A nanobody against a CDC27 family protein

The target is a CDC27 family protein from an unclassified Lebetimonas, possibly a single domain of it: MTLAKNYYKNGDYENALKWAKNANLQNKNKPESWIIVAKSLYKLNQKQKAIKILKIYYDYTKNKDILNIIERMKNGETF

The starting binder is a nanobody: QVQLQESGGGLVEAGGSLRLSCLGSGLGVLLLDMGWFRQAPGKEREFVASISWDGDSTNYADSVKGRFTISRDNAKNTVYLQMSSLKPEDTAVYYCAGLQDGTPSVWGQGTQVTVSS

This is the structural model for those sequences.
Amino acid sequence: MTLAKNYYKNGDYENALKWAKNANLQNKNKPESWIIVAKSLYKLNQKQKAIKILKIYYDYTKNKDILNIIERMKNGETF
Amino acid sequence: QVQLQESGGGLVEAGGSLRLSCLGSGLGVLLLDMGWFRQAPGKEREFVASISWDGDSTNYADSVKGRFTISRDNAKNTVYLQMSSLKPEDTAVYYCAGLQDGTPSVWGQGTQVTVSS
Repeated sequence: MTLAKNYYKNGDYENALKWAKNANLQNKNKPESWIIVAKSLYKLNQKQKAIKILKIYYDYTKNKDILNIIERMKNGETF
Repeated sequence: QVQLQESGGGLVEAGGSLRLSCLGSGLGVLLLDMGWFRQAPGKEREFVASISWDGDSTNYADSVKGRFTISRDNAKNTVYLQMSSLKPEDTAVYYCAGLQDGTPSVWGQGTQVTVSS
């Protein structure tokens, strides 16, 4: 997870996406990796895909922090 | 650890149809490109079809184009292989796989498809 966060902070959103997906393979319900996937997609001009994956994650986990991120993305906020 | 479980295999007559399902356990499956592979008796396991994690891109082996359709339903964490116009040469164990950079990294246990003439 640290690797994906560092790529995201450095603006390498393609590698951030790749490594955050890799972290998700451990079948953990941690929101951080899903948030990095979504934020990376958002930065890669794939806003609707970012929102779609967060909605799926919310439906499974009911993590309220995800709703806030979805609304901020719908409003065009910078991440 | 993500796990994959195939179902829907069986015996079908030539020209028939069958739908295979691959149920993923664990939310990480929703972010994987997914594929179907098959292994006939005495042959190497071969690629059948793949679908991107978001469902927007699919790919098929030439031997199944026009007859098989891969799809996914991320709300059910499930990938499907709809098989039509089945031929005896489609007889094989069919495996679902999760893909990382196009390479299988996690496999299901397989489901037998037998096509009789």

Numbering runs sequentially along each chain and follows no antibody scheme. The site is mostly helical. It offers the target's nonpolar and aromatic L25, W34, V37, L41, I53, I56, Y57 and Y60, polar residues such as K18, K21, N22, N24 and K49, and a loop from N27 to K30. None of these binders has been made or assayed, so every structure and binding effect is a prediction. Each variant is compared with the reference, the best design so far, initially the starting nanobody.

Q: What happens with L32→Q in CDR1 and W53→E in CDR2?

A: Predicted affinity decreases. In the reference, binder L32 lies against the target's L25, and binder W53 against its L41, K49 and I53. The variant has no reliable pose. Putting polar groups on these largely greasy surfaces may be the cost, though the swaps cannot be separated.

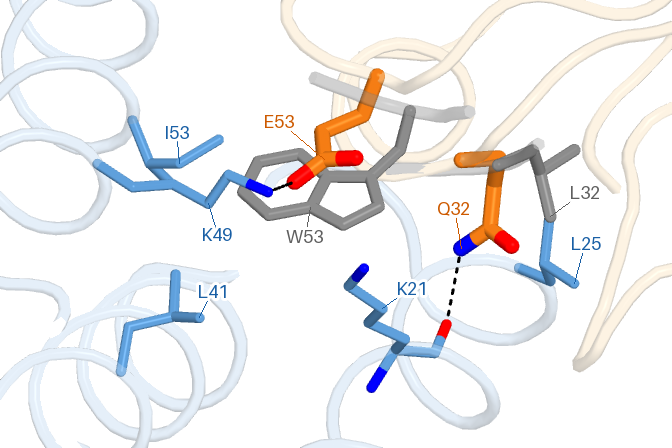
W53→E and L32→Q near the target's L25, L41, K49 and I53, with old side chains gray, new ones orange and target residues blue. Each close-up shows one of several predicted models, with close polar atoms joined by dashes; only those that persist from model to model count as bonds in the text.

Q: How about L31→V in CDR1 with Q100→S in CDR3?

A: The pair is predicted to weaken binding. Binder L31 reaches the target's K21, N24, W34, V37 and I53, while Q100 rests on target L25. Both replacements are shorter and might fall short of their partners, but the model cannot place this variant with confidence.

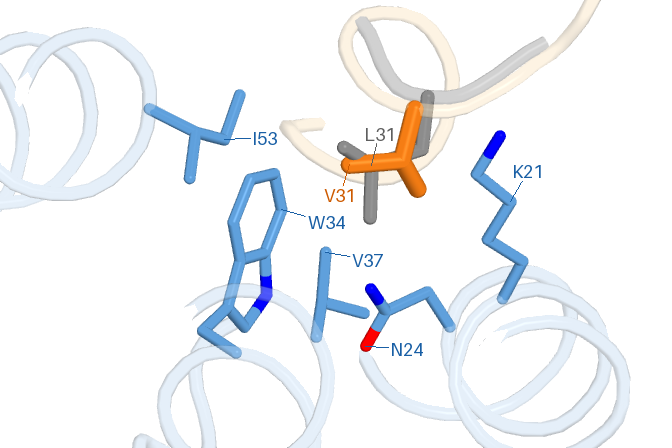
L31→V with the target's K21, N24, W34, V37 and I53.

Q: What do G26→Q and L27→M do in CDR1?

A: Predicted binding is essentially unchanged, and the reference stands. Binder Q26 meets target K28, where glycine had no stable contact. Flexible M27 keeps leucine's hold on the target's N29, W34, Y57 and Y60 and adds T61. In the framework, N74 gains target I56 while A75 loses its backbone hydrogen bond to target Y60, so gains and losses may cancel.

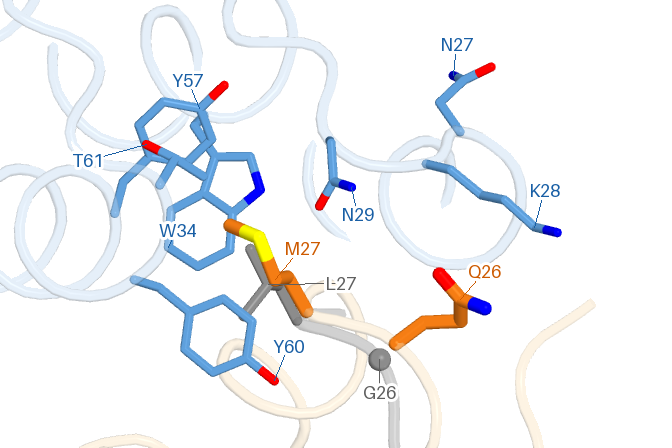
L27→M and G26→Q with the target's K28, N29, W34, Y57, Y60 and T61.

Q: And L30→V in CDR1 with D101→L in CDR3?

A: Predicted affinity increases, and both swaps enter the reference. Binder V30 stays on target W34 and trades Y60 for I56. Binder L101 packs against target K18, which aspartate only grazed, plausibly using the lysine's hydrocarbon stem. Either swap could supply the gain, which comes although W53 leaves target K49 and A75 loses its bond to target Y60.

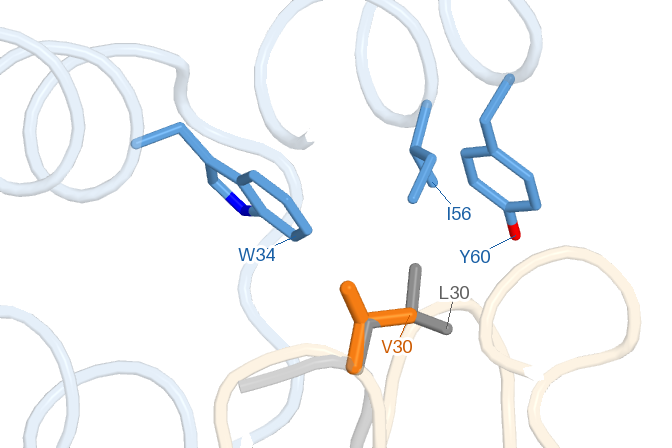
L30→V with the target's W34, I56 and Y60.

Q: What follows from D56→G in CDR2?

A: It is expected to hurt. In the reference, binder D56 forms a salt bridge with target K49, whereas glycine makes no lasting contact. Binder L101 picks up target W19, but that apparently does not repay the lost charge pair.

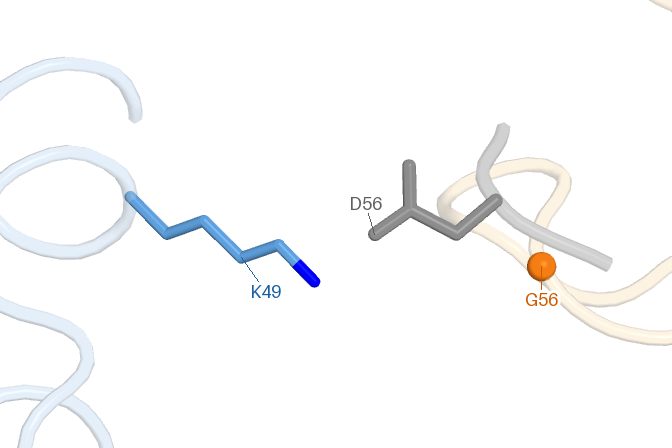
D56→G with the target's K49.

Q: How does CDR1 take L27→W with G28→D?

A: Predicted binding is reduced. Binder W27 covers the same target residues as leucine, W34, Y57 and Y60, so its bulk buys no new partner. D28, replacing a glycine with no stable contact, only skims the target's N24, L25, K28 and W34. A charge near the interface without a firm partner may be a burden.

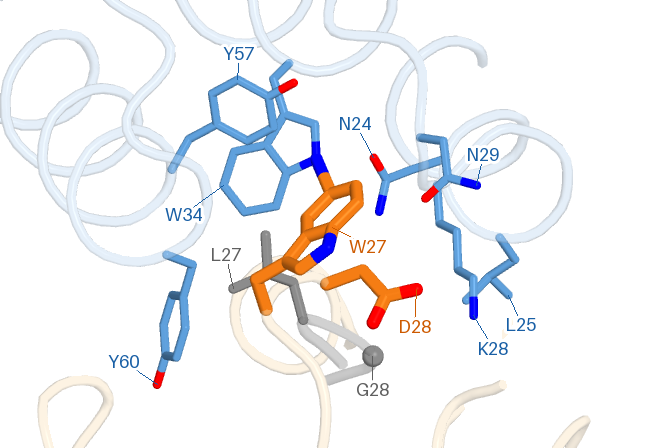
L27→W and G28→D with the target's N24, L25, K28, W34, Y57 and Y60.

Q: What does L31→V do by itself?

A: Predicted affinity decreases sharply. Binder L31 sits against the target's N24, W34 and V37, and with valine no dependable pose emerges. Valine is just as nonpolar in character but shorter and branched nearer the backbone, which suggests that reach or shape matters here.

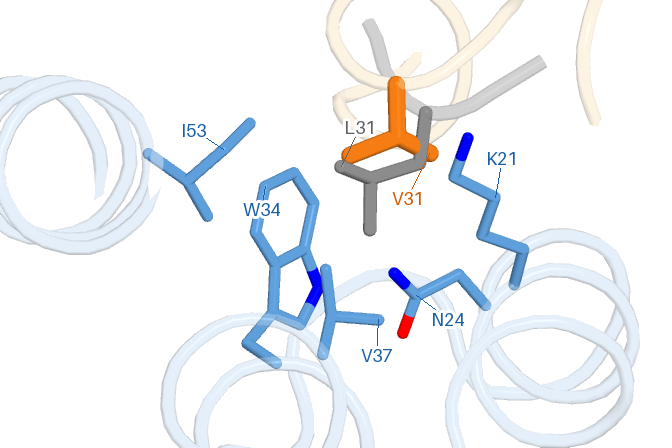
L31→V with the target's N24, W34, V37 and I53.

Q: And L31→A?

A: This is predicted to weaken binding greatly, again leaving the pose uncertain. Alanine avoids valine's branching, but its methyl group probably cannot fill the space leucine occupies against the target's N24, W34 and V37.

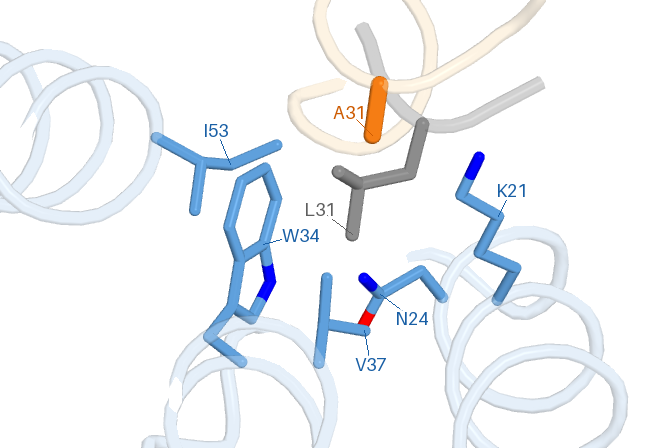
L31→A with the target's N24, W34, V37 and I53.

Q: What comes of L27→F together with L31→I?

A: Predicted binding is reduced. The binder's L27 packs on the target's W34, Y57 and Y60, and its L31 on N24, W34 and V37. Both swaps stay hydrophobic while changing shape on either side of that tryptophan. With no trustworthy pose, neither can be singled out.

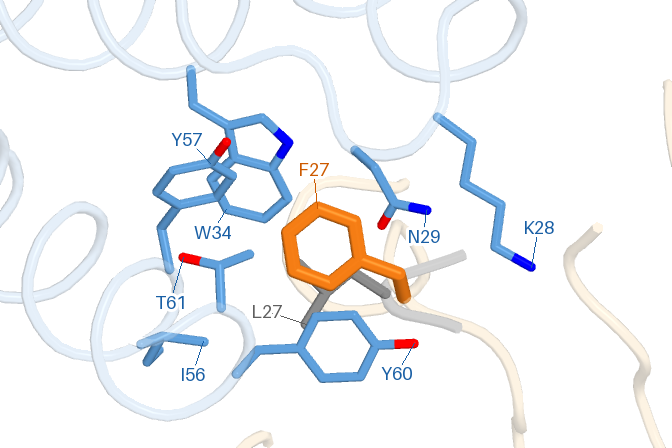
L27→F with the target's W34, Y57 and Y60.

Q: What about L27→W alone?

A: The swap is expected to hurt. An indole might seem suited to leucine's aromatic partners, the target's W34, Y57 and Y60, yet the model settles on no clear arrangement. Perhaps the loop, as it stands, cannot present so large a ring well.

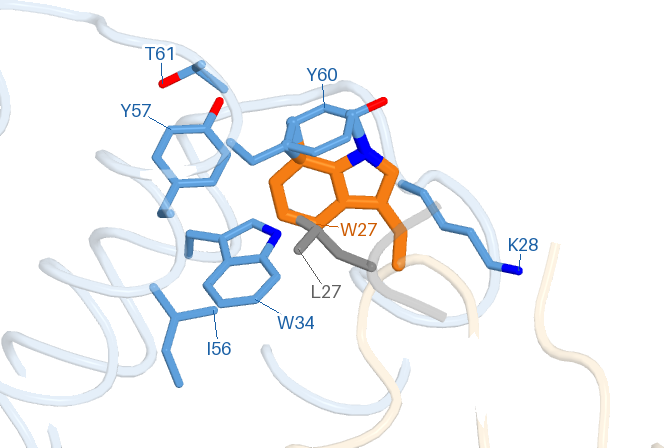
L27→W with the target's K28, W34, Y57, Y60 and T61.

Q: How do L32→N in CDR1 and D54→E in CDR2 fare?

A: Predicted affinity holds about level, and neither swap is kept. Binder N32 retains leucine's contact with target L25 and adds a hydrogen bond to the backbone of target K21. E54 packs and pairs with target K49 as aspartate did. The binder's S25, L27 and V106 gain the target's K28, I56 and L25 respectively, but binder D56 loses its bridge to K49, possibly offsetting them.

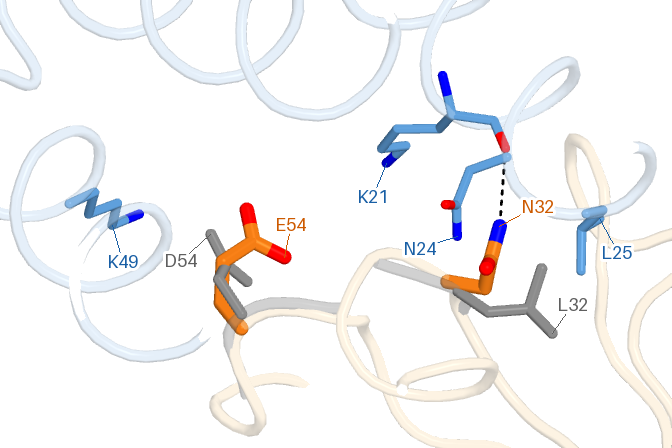
L32→N and D54→E with the target's K21, N24, L25 and K49.

Q: What does L27→F do on its own?

A: Predicted affinity decreases. Binder F27 keeps the target's W34, Y57 and Y60 and adds K28, while L101 gains target W19. These contacts do not explain the decline, a reminder that touching more need not mean fitting better.

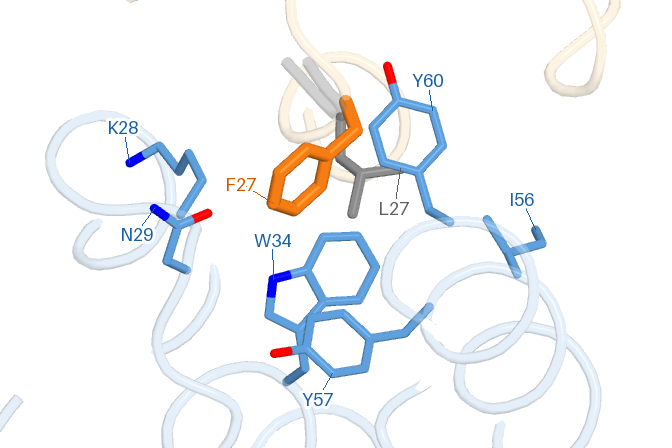
L27→F with the target's K28, W34, Y57 and Y60.

Q: What if V30→L is combined with Q100→S?

A: Together they are predicted to weaken binding. Binder L30 keeps target W34 but moves from I56 back to Y60. S100 stays on target L25, like glutamine, and hydrogen-bonds to N22, while binder D54 loses its packing on target K49. The result fits a preference for valine at binder position 30 without isolating it.

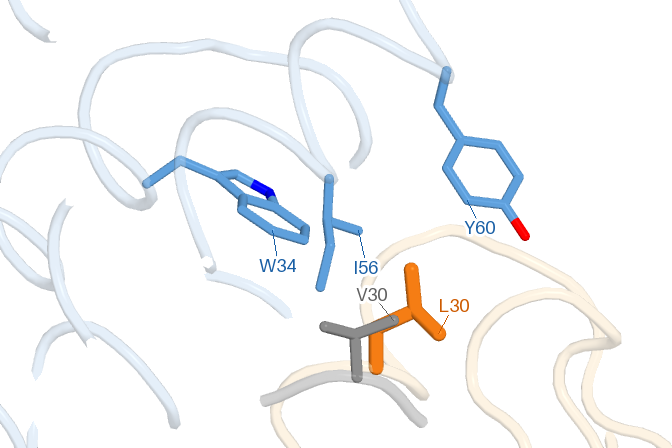
V30→L with the target's W34, I56 and Y60.

Q: What happens when CDR1 receives G26→I and G28→D?

A: Predicted binding is improved, and the reference takes on both swaps. Binder I26 merely brushes target L25, as glycine brushed Y60. Where G28 had no stable partner, D28 packs on target N24, hydrogen-bonds to N24 and W34, and forms a salt bridge with K30. Binder Q100 also bonds to the backbone of target N22. The carboxylate finds polar partners, and losing two glycines may stiffen the loop.

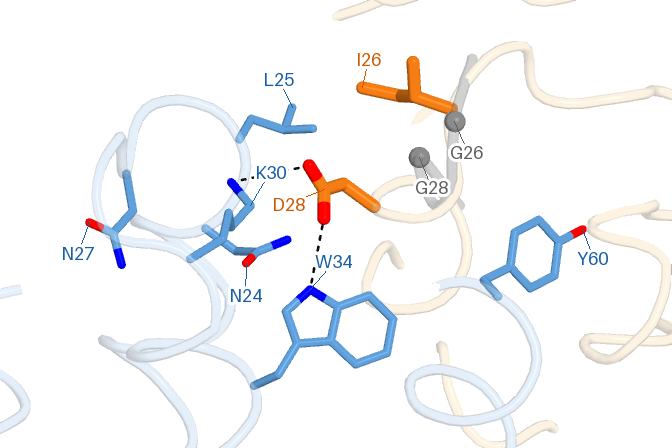
G28→D and G26→I with the target's N24, L25, K30 and W34.

Q: What does the reversal D28→G do, with I26 in place?

A: Predicted affinity decreases steeply. Glycine only skims the target's L25 and W34, and aspartate's hydrogen bonds and salt bridge disappear. Binder I26 settles on target L25 and Q100 shifts its bond off the backbone of target N22 while still bonding to that residue. This single swap shows that D28 matters greatly to the prediction in this loop.

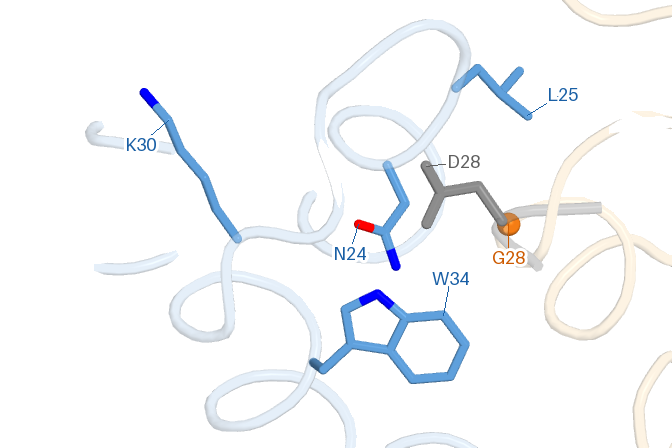
D28→G with the target's N24, L25, K30 and W34.

Q: What about D54→N in CDR2 with Q100→N in CDR3?

A: Predicted binding is greatly reduced. Neutral N54 gives up the salt bridge and hardly reaches target K49. N100 hydrogen-bonds to target N22 and packs on L25, but lacks glutamine's backbone bond. Binder V2 leaves target L25, and D28 loses its N24 packing and W34 bond, although I26 and D28 gain the target's I56 and K28. The missing charge is a plausible cause, but both swaps may contribute.

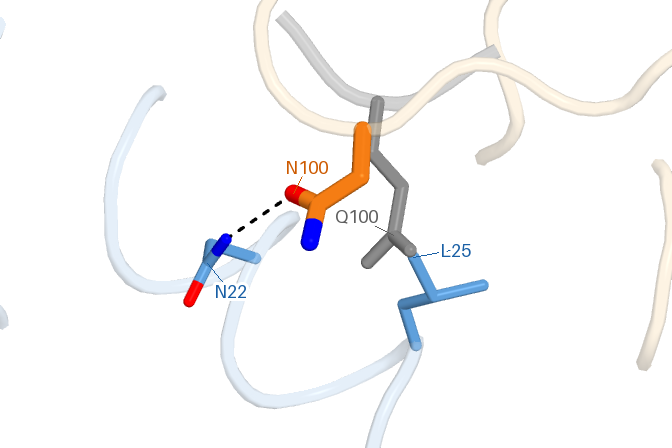
Q100→N with the target's N22 and L25.

Q: How does D28→H turn out?

A: It is expected to hurt. Binder H28 rests on target L25 in place of aspartate's links to N24, W34 and K30. Taken with the glycine result, this suggests that the position benefits from a small acid, and that bulk is no substitute.

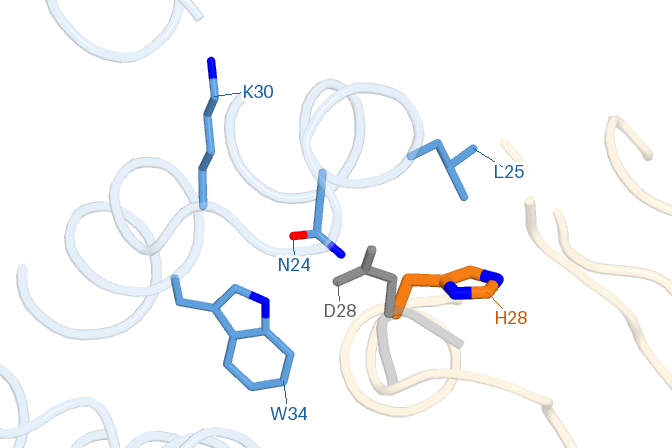
D28→H with the target's N24, L25, K30 and W34.

Q: What does L27→W do between I26 and D28?

A: Here it is predicted to strengthen binding, and it joins the reference. Binder W27 keeps leucine's partners, the target's W34, Y57 and Y60, adds K28, N29 and T61, and makes a backbone hydrogen bond to N24. I26 now packs on the same aromatic residues, although V2 leaves target L25 and D28 loses its N24 packing and W34 bond. The earlier variant with W27 and D28 differs only in having glycine at 26, so isoleucine probably lets the loop adopt this arrangement.

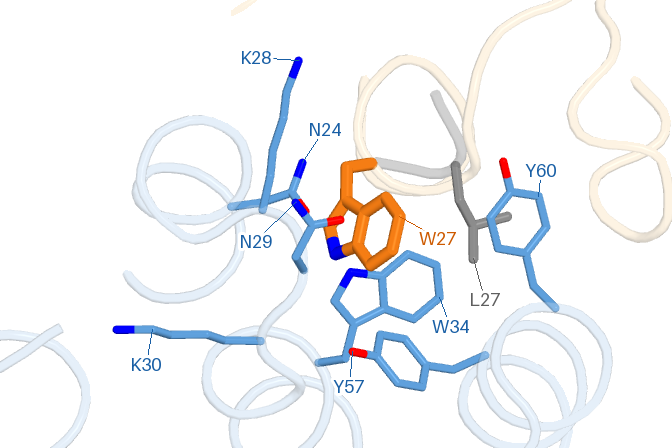
L27→W with the target's N24, K28, N29, W34, Y57 and Y60.

Q: And L31→I in this setting?

A: Predicted affinity decreases by a wide margin. Binder L31 packs on the target's N24, W34, V37 and I53, while the isoleucine variant has no reliable pose. The two residues are isomers, so leucine's shape, as well as its size, appears to count.

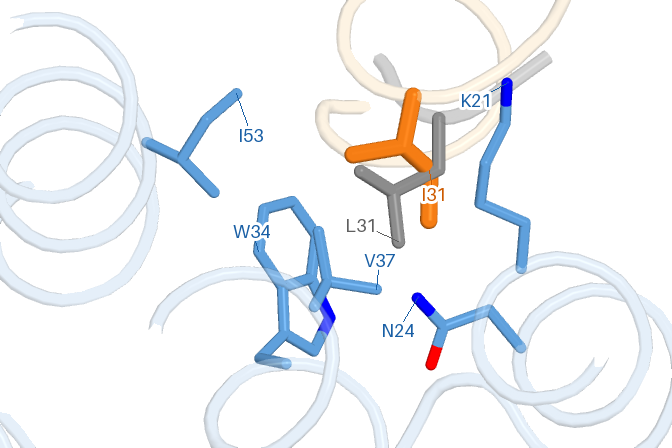
L31→I with the target's N24, W34, V37 and I53.

The best design carries G26→I, L27→W, G28→D, L30→V and D101→L. Its interface is modelled with confidence, and its predicted binding is far better than that of the starting nanobody: QVQLQESGGGLVEAGGSLRLSCLGSIWDVVLLDMGWFRQAPGKEREFVASISWDGDSTNYADSVKGRFTISRDNAKNTVYLQMSSLKPEDTAVYYCAGLQLGTPSVWGQGTQVTVSS

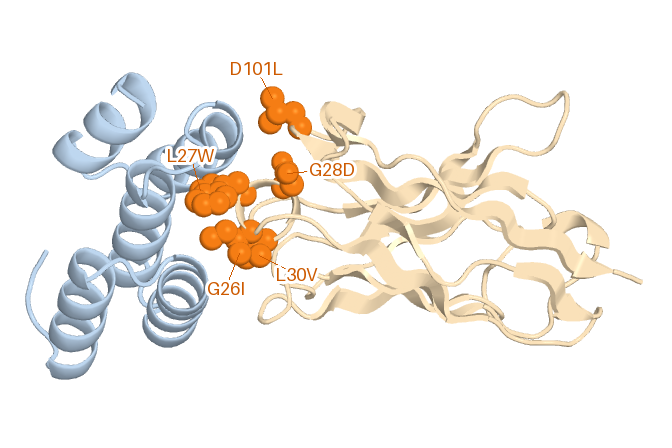
The final complex, with the target pale blue, the binder pale orange and side chains that differ from the start as orange spheres.

So what does this target want? The predictions favor a hydrophobic CDR1 gathered around the target's W34. Binder position 31 needs leucine, reaching the target's N24, V37 and I53 as well. I26 and W27 cover the target's Y57 and Y60, and V30 meets its I56. Binder W53 lies on the target's K21, L41 and I53, while L32, Q100 and V106 surround target L25, with Q100 also bonding to the backbone of target N22.

The predictions also favor acids facing the target's lysines: binder D28 beside the loop, where it pairs with target K28 in the final model, and binder D54 and D56 at target K49. Glutamate appears tolerable at 54. They argue against removing these charges, against alanine, valine or isoleucine at binder position 31, and against a large aromatic at binder position 27 while glycine remains at 26.